# Editing a nanobody against aspartate 1-decarboxylase

The nanobody covers a patch of aspartate 1-decarboxylase where a short strand with hydrophobic side chains lies near a helix and several loops carrying charged groups.

Target sequence: MMRTLFKSKIHRATVTQADLHYVGSVTVDAALMEAADLLPGELVHIVDIDNGARLETYVIEGERGSGVIGINGAAAHLVHPGDLVILISYAQVDDAEARAFVPRVVHVDADNRIVALGSDASAPVPGSRTERSPQAVVAGG

Starting nanobody: QVQLQESGGGLVQAGGSLRLSCAASGSSASSFDSTWYRQAPGKQREWVATMFTSGTEAYASSVEGRFTLSRDNAKNTVYLQMNSLKPEDTAVYYCNLWPNGSEYWGQGTQVTVSS

Predicted structure:
Amino acid sequence: MMRTLFKSKIHRATVTQADLHYVGSVTVDAALMEAADLLPGELVHIVDIDNGARLETYVIEGERGSGVIGINGAAAHLVHPGDLVILISYAQVDDAEARAFVPRVVHVDADNRIVALGSDASAPVPGSRTERSPQAVVAGG
Amino acid sequence: QVQLQESGGGLVQAGGSLRLSCAASGSSASSFDSTWYRQAPGKQREWVATMFTSGTEAYASSVEGRFTLSRDNAKNTVYLQMNSLKPEDTAVYYCNLWPNGSEYWGQGTQVTVSS
Repeated sequence: MMRTLFKSKIHRATVTQADLHYVGSVTVDAALMEAADLLPGELVHIVDIDNGARLETYVIEGERGSGVIGINGAAAHLVHPGDLVILISYAQVDDAEARAFVPRVVHVDADNRIVALGSDASAPVPGSRTERSPQAVVAGG
Repeated sequence: QVQLQESGGGLVQAGGSLRLSCAASGSSASSFDSTWYRQAPGKQREWVATMFTSGTEAYASSVEGRFTLSRDNAKNTVYLQMNSLKPEDTAVYYCNLWPNGSEYWGQGTQVTVSS
């Protein structure tokens, strides 16, 4: 049995550009792609924290170290420069392997530079006083 | 079965240097992203640096310019060269290898930087 599991995310990245006139895709800084284990052409989900939009597209490699998160094509109607987004990838994993599967979480700063790499999907942005872990909901009631 | 052993920790004065080693067995370290984390008493584990399988490197801002990753594939060992050490660098340092969906950890090596 195959399971679809959370593989990686780039958590609360800032959209740097959006352009309706490009072919539908998302352009991602190559350093972020490497940290999130994303290949050119790989499927990603984008969740916009500012407006709740969710969409799927494929990744195009952007300039390494640029911090680029470029929303290309029709998605630019929904996701705008300056929005905070989560880019999420999934993997199909055999059931036995899935039980020990460890995802990768990429935390970034406002310039989309990597500030932490980890494996805790529930971890808030390091140093945030406003973002809360879903596990704290259970503890805090 | 992949196993990791850190070594090279110790007591050093501020401004000094140490080189940490992470020796891998059971698989080639070059097939994984190699990461160093550190944890001071009472604090959360903090990411320090990663060498990706491509050989490119990323560093936490607190160590960039002072710490350098390297790898010796013949010895199946990843190194963290730590220069210009500060008391704030005092922690247990852990080596981590992250493959596709699994990760492996060492037991840690203590680094103590005195002022």

Numbering is sequential along each chain, not an antibody scheme. All structures and binding effects here come from computation, not measurement. Each round edits the reference, the best design so far. Target residues are marked as such; all others are the binder's.

## Round 1: serine 54 to tyrosine, threonine 56 to proline

Both original CDR2 residues hydrogen-bond to target Glu34. Do these edits weaken binding?

Result: No, predicted binding looks unaffected, and the reference stays. Tyr54 and Thr53 make backbone hydrogen bonds with target Glu34, and Pro56 rests against target Arg64. Asp33 loses its salt bridge to target Arg104 and nears the like-charged target Glu34. Gains and losses may cancel.

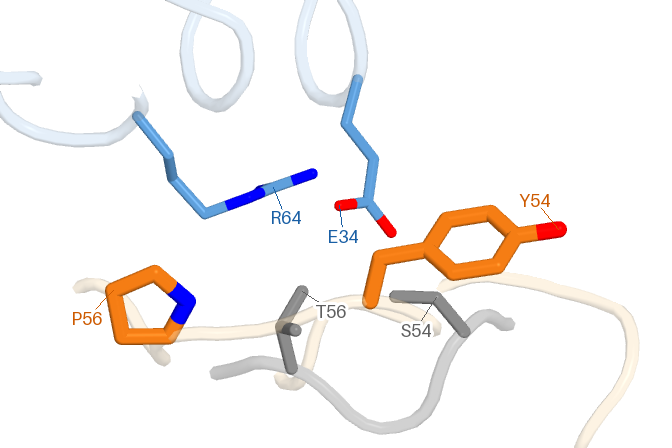
Serine 54 to tyrosine and threonine 56 to proline near target Glu34 and Arg64, with old side chains gray, new ones orange and target residues blue. Dashes in these pictures mark polar contacts in a single prediction; the description keeps to bonds found in a majority of the models.

## Round 2: threonine 56 to histidine, glycine 101 to asparagine

Thr56 hydrogen-bonds to target Glu34; Gly101, in CDR3, pairs backbones with target Val102. These edits would impair recognition of the target: true?

Result: Not true; predicted recognition improves, and this becomes the reference. His56 hydrogen-bonds to both target Glu34 and Arg64, while Asn101 only grazes target Glu97 and Ala100. Histidine's longer polar reach may explain the gain, though neither edit is tested alone.

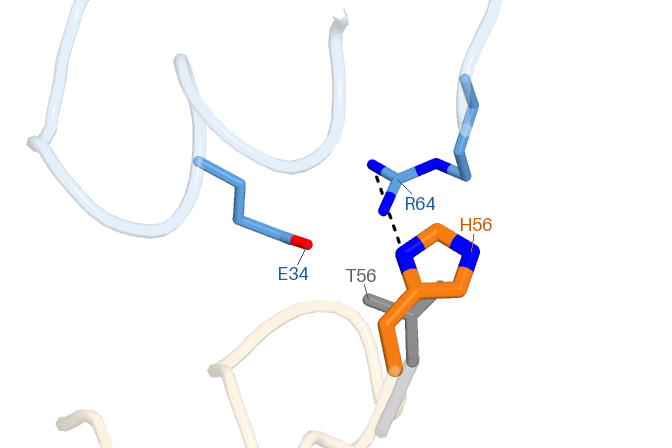
Threonine 56 to histidine, with target Glu34 and Arg64.

## Round 3: phenylalanine 52 to proline, serine 102 to glutamate

Phe52, in CDR2, lies against target Glu34, Ala35 and Leu117; Ser102, in CDR3, brushes target Ala100 and Val102. Can you tell me if these edits compromise binding?

Result: Yes, predicted binding is severely compromised. No reliable docked arrangement emerges, so new contacts are unknown. Proline may both remove a broad packing surface and distort CDR2.

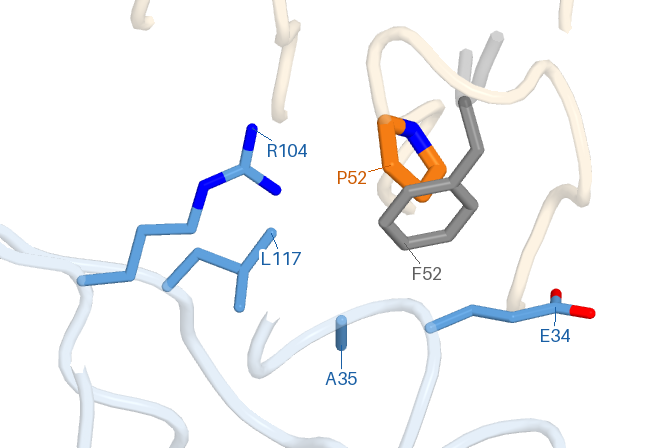
Phenylalanine 52 to proline, with target Glu34, Ala35, Arg104 and Leu117.

## Round 4: aspartate 33 to alanine, phenylalanine 52 to tyrosine

Asp33, in CDR1, forms a salt bridge with target Arg104, and Phe52 covers target Ala35 and Leu117. If we introduce these edits, should the binder improve?

Result: No, expect a steep decline. The model cannot place the binder with confidence. Losing the charge pair, crowding in a hydroxyl, or both could be responsible.

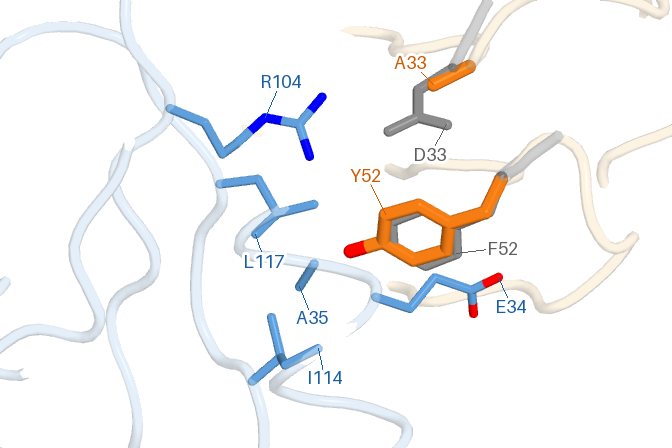
Aspartate 33 to alanine and phenylalanine 52 to tyrosine, overlaid on the reference pose near target Glu34, Arg104 and Leu117.

## Round 5: tryptophan 98 to phenylalanine, asparagine 101 to phenylalanine

Trp98, in CDR3, contacts target Asp37 and Arg104 and hydrogen-bonds to target Val102's backbone. Asn101 skims target Glu97 and Ala100. Should I expect these edits to boost binding?

Result: No, expect a decline. Phe98 meets target Arg104, Gly118 and Ser119, and Phe101 meets target Glu97 and Phe101. Neighbours gain hydrogen bonds, but these may not make up for losing tryptophan's larger ring and NH donor.

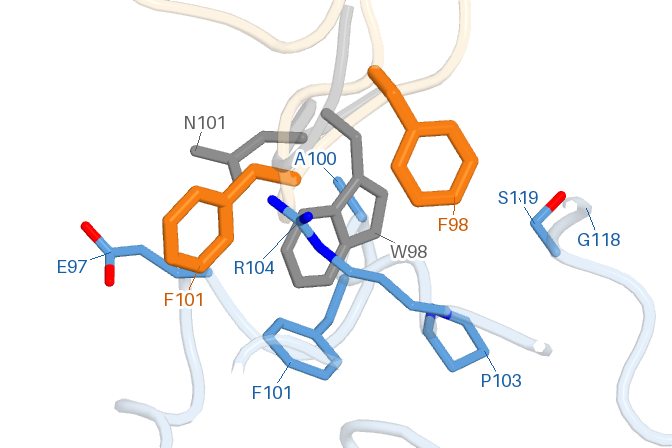
Tryptophan 98 and asparagine 101 to phenylalanine, with target Glu97, Phe101, Arg104 and Ser119.

## Round 6: aspartate 33 to valine, phenylalanine 52 to tyrosine

Asp33 pairs with target Arg104, and Phe52 sits on target Glu34, Ala35 and Leu117. Is this variant predicted to improve on the reference?

Result: No, it is a large predicted step backward, with no trustworthy placement. Valine, like alanine, cannot pair with arginine, but Tyr52 again clouds the cause.

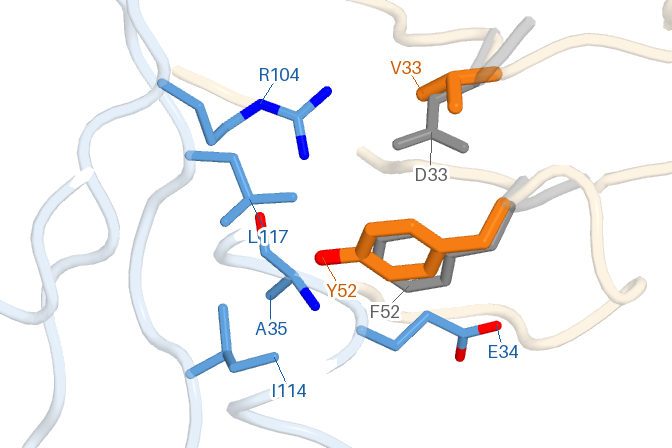
Aspartate 33 to valine and phenylalanine 52 to tyrosine, overlaid on the reference pose near target Glu34, Arg104 and Leu117.

## Round 7: histidine 56 to asparagine, serine 102 to arginine

His56 hydrogen-bonds to target Glu34 and Arg64; Ser102 hardly reaches target Ala100 and Val102. Do these edits weaken binding?

Result: No, they strengthen predicted binding and are carried forward. Asn56 keeps the bond to target Glu34 and still leans on target Arg64. Arg102 settles against target Ala100, and Asn101 gains hydrogen bonds to the backbones of target Lys7 and Val102. A better-seated CDR3 is a plausible explanation.

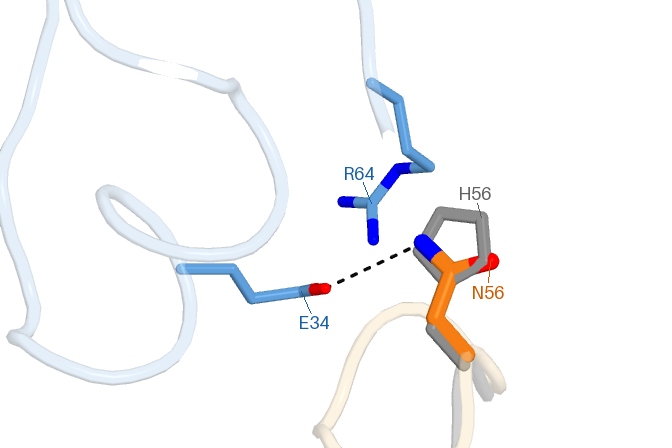
Histidine 56 to asparagine, with target Glu34 and Arg64.

## Round 8: tryptophan 98 to glutamine, asparagine 101 to isoleucine

Both original residues hydrogen-bond to target Val102's backbone, and Asn101 also to target Lys7's. These edits would impair recognition: true?

Result: True, predicted recognition is impaired. Gln98 only brushes target Val102, Pro103 and Arg104. Ile101 touches target Glu97 and pairs backbones with target Phe101 and Val102, but its side chain cannot hydrogen-bond. Losing the ring and the amide could both matter.

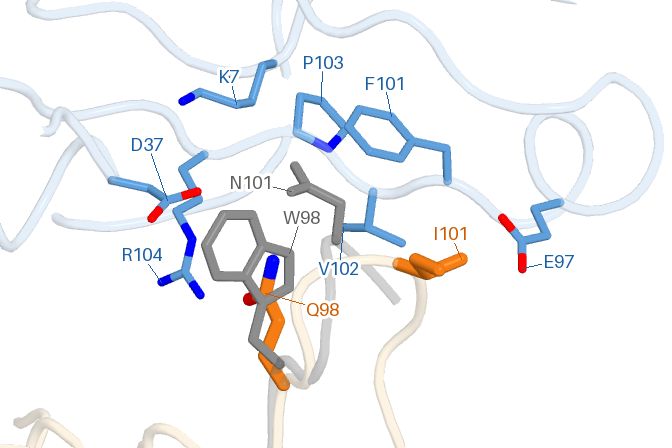
Tryptophan 98 to glutamine and asparagine 101 to isoleucine, with target Lys7, Phe101, Val102 and Arg104.

## Round 9: aspartate 33 to serine, phenylalanine 52 to arginine

Asp33 offsets the charge of target Arg104; Phe52 covers target Ala35 and Leu117. Can you tell me if these edits compromise binding?

Result: Yes, badly, according to the model, which finds no dependable pose. Serine lacks the charge, and arginine probably suits this largely nonpolar spot poorly despite nearby target Glu34.

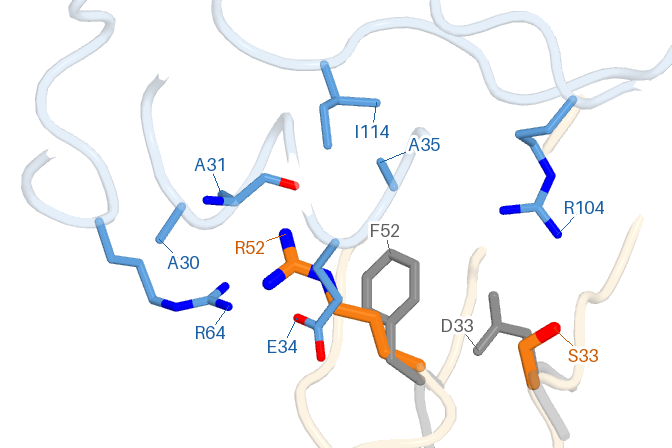
Aspartate 33 to serine and phenylalanine 52 to arginine, overlaid on the reference pose near target Glu34, Ala35 and Arg104.

## Round 10: glutamate 57 to threonine, proline 99 to arginine

Neither Glu57 in CDR2 nor Pro99 in CDR3 touches the target consistently. If we introduce these edits, should the binder improve?

Result: Yes, improvement is expected, and this becomes the reference. Neither new residue makes a lasting contact. Asn101 adds packing against target Val102, while Trp98 leaves target Pro103. These contacts do not explain the gain; loop shape or overall charge might.

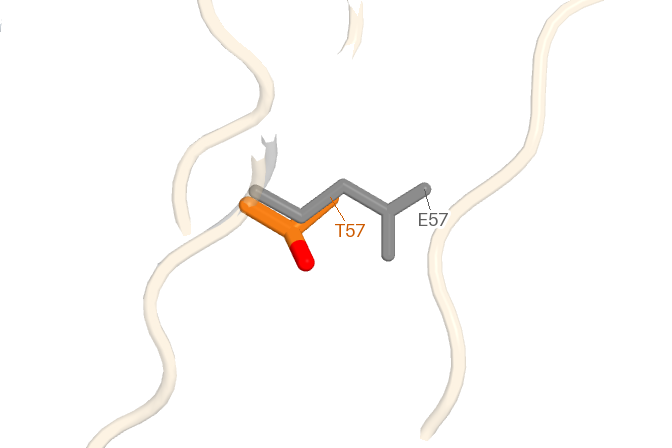
Glutamate 57 to threonine, with no target residue close enough to draw.

## Round 11: phenylalanine 52 to aspartate, asparagine 56 to proline

Both original residues touch target Glu34, and Asn56 also meets target Arg64. Should I expect these edits to boost binding?

Result: No, expect a sharp decline. Asp52 puts a negative charge beside target Glu34, and Pro56 loses contact. Repulsion probably compounds the lost packing and hydrogen bond.

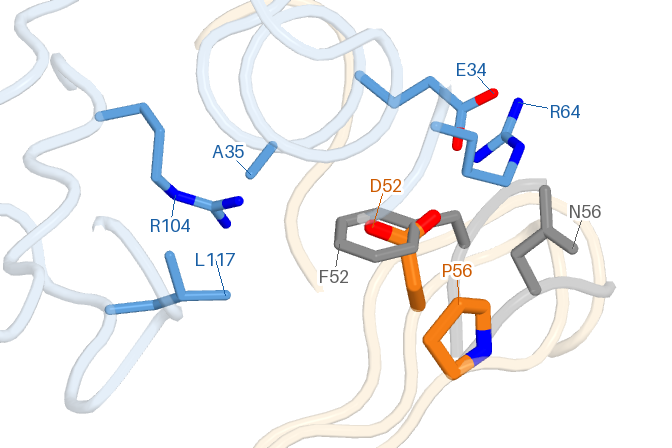
Phenylalanine 52 to aspartate and asparagine 56 to proline, with target Glu34, Arg64 and Leu117.

## Round 12: threonine 50 to glycine, serine 54 to asparagine

In CDR2, Thr50 rests on target Leu117 and Ser54 hydrogen-bonds to target Glu34. Is this variant predicted to beat the reference?

Result: No, it is predicted to be far worse. Asn54 preserves the hydrogen bond, while Gly50 loses contact. A gap over target Leu117 or a looser strand seems the likelier cause.

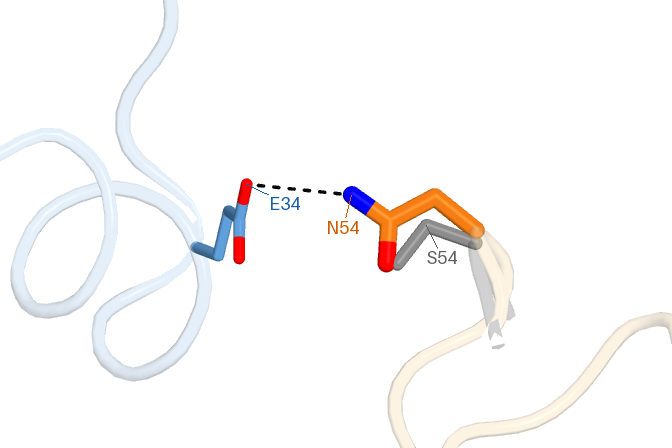
Serine 54 to asparagine, with target Glu34.

## Round 13: tryptophan 98 to proline, asparagine 101 to leucine

Trp98 lies against target Asp37 and Arg104, and both original residues hydrogen-bond to target Val102. Do these edits weaken binding?

Result: Yes, predicted binding weakens greatly. Pro98 makes no stable contact, and Leu101 touches only target Phe101. A new bond from Glu103 to target Ser119 apparently cannot replace those anchors.

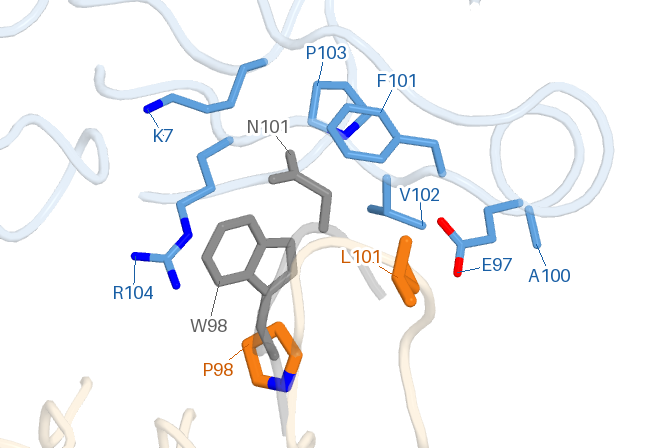
Tryptophan 98 to proline and asparagine 101 to leucine, with target Lys7, Phe101, Val102 and Arg104.

## Round 14: aspartate 33 to glycine, phenylalanine 52 to leucine

Asp33 pairs with target Arg104; Phe52 spans target Glu34, Ala35 and Leu117. These edits would impair recognition: true?

Result: True, predicted recognition suffers. Gly33 loses the salt bridge, and Leu52 reaches target Glu34 and Ala35 but not Leu117. Leucine's partial hydrophobic cover may explain why the drop is milder than with other Asp33 replacements.

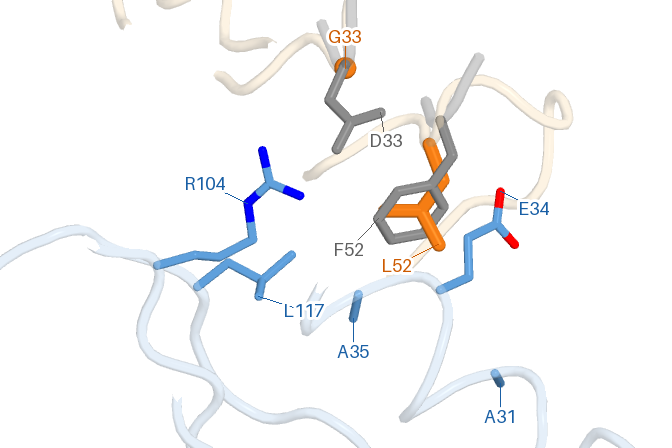
Aspartate 33 to glycine and phenylalanine 52 to leucine, with target Glu34, Ala35, Arg104 and Leu117.

## Round 15: phenylalanine 52 to lysine, serine 54 to isoleucine

Phe52 covers target Ala35 and Leu117; Ser54 hydrogen-bonds to target Glu34. Can you tell me if these edits compromise binding?

Result: Yes, predicted binding falls heavily. Lys52 bonds to target Glu34's backbone but abandons the nonpolar contacts, and Ile54 disengages. Trp98 also loses its hydrogen bond, suggesting that the disturbance spreads beyond CDR2.

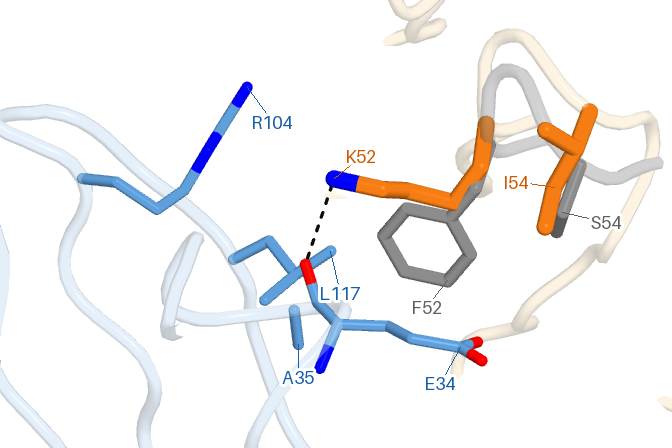
Phenylalanine 52 to lysine and serine 54 to isoleucine, with target Glu34, Ala35 and Leu117.

## Round 16: tyrosine 59 to phenylalanine, glutamate 103 to aspartate

Tyr59, in CDR2, grazes target Ile114; Glu103, in CDR3, rests on target Val102. If we introduce these edits, should the binder improve?

Result: No, expect no meaningful change; the reference stays. Both contacts persist, suggesting that neither the hydroxyl nor the longer acidic side chain matters much.

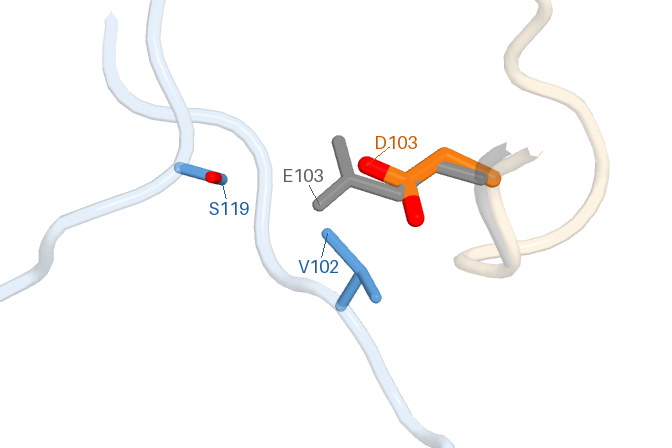
Glutamate 103 to aspartate, with target Val102 and Ser119.

## Round 17: phenylalanine 52 to tyrosine, asparagine 101 to tryptophan

Phe52 contacts target Glu34, Ala35 and Leu117; Asn101 bonds to the backbones of target Lys7 and Val102. Should I expect these edits to boost binding?

Result: No, expect a decline. Tyr52 keeps phenylalanine's contacts. Trp101 lies against target Lys7 and Phe101 but retains only the backbone pairing with target Val102, and Trp98 leaves target Asp37. The missing amide bonds are a likely cost, though tyrosine may contribute.

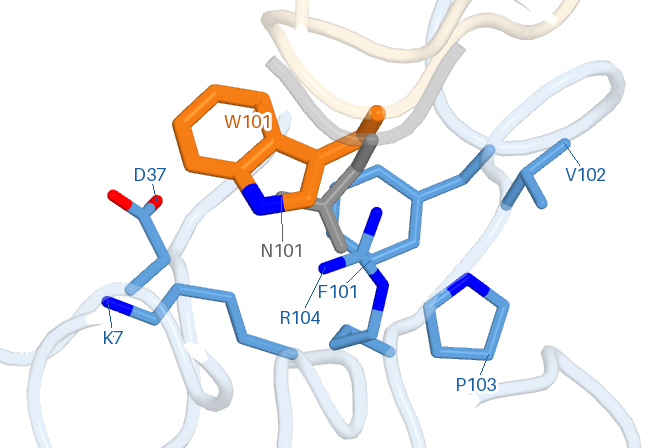
Asparagine 101 to tryptophan, with target Lys7, Asp37, Phe101 and Val102.

## Round 18: arginine 102 to leucine, glutamate 103 to serine

Arg102 touches target Ala100 and now forms a salt bridge with target Glu97; Glu103 contacts target Val102. Is this variant predicted to improve on the reference?

Result: No, the prediction is roughly equal, and the reference stays. Both packing contacts survive, and Trp98 adds packing on target Val102. The salt bridge appears dispensable or compensated.

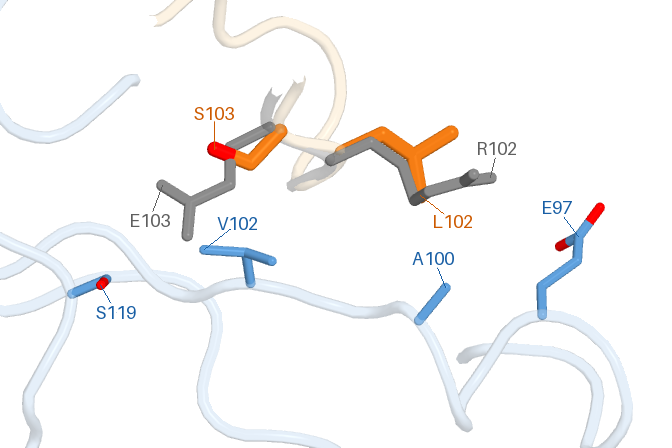
Arginine 102 to leucine and glutamate 103 to serine, with target Glu97, Ala100 and Val102.

## The final design

The best design comes from round 10 and carries Asn56, Thr57, Arg99, Asn101 and Arg102. It is predicted to bind far better than the start, with a confidently modelled interface.

Final sequence: QVQLQESGGGLVQAGGSLRLSCAASGSSASSFDSTWYRQAPGKQREWVATMFTSGNTAYASSVEGRFTLSRDNAKNTVYLQMNSLKPEDTAVYYCNLWRNNREYWGQGTQVTVSS

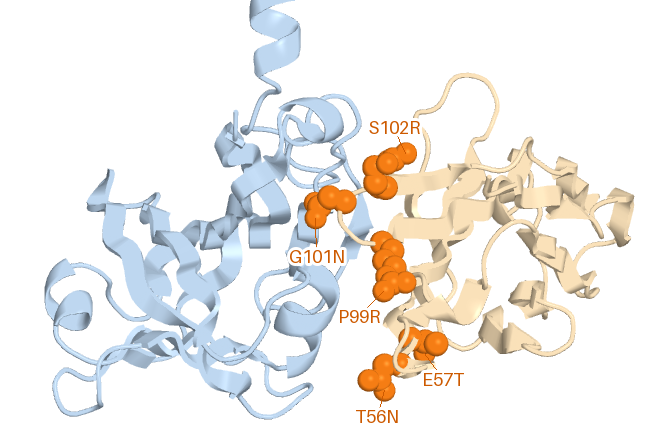
The final complex, with target pale blue, binder pale orange and side chains that differ from the start as orange spheres.

## What this target wants

Because edits come in pairs, single-position preferences are inferences. The predictions favor covering target Leu117 with Thr50 and an aromatic Phe52. Framework Trp47 lies along the same strand and Tyr37 bonds to its backbone, though neither is varied. Around target Glu34, they favor hydrogen-bond donors such as Ser54 and Asn56, and opposite target Arg104, an acidic Asp33.

In CDR3, the predictions favor Trp98 for its broad ring and NH, and Asn101 for an amide that bonds to exposed target backbone. Positions 59, 102 and 103 look more tolerant, and Thr57 with Arg99 helps without direct contact.

The predictions argue against charge or proline at 52, glycine at 50, smaller residues at 98, hydrophobic replacements for Asn101, and removing Asp33 while also changing Phe52.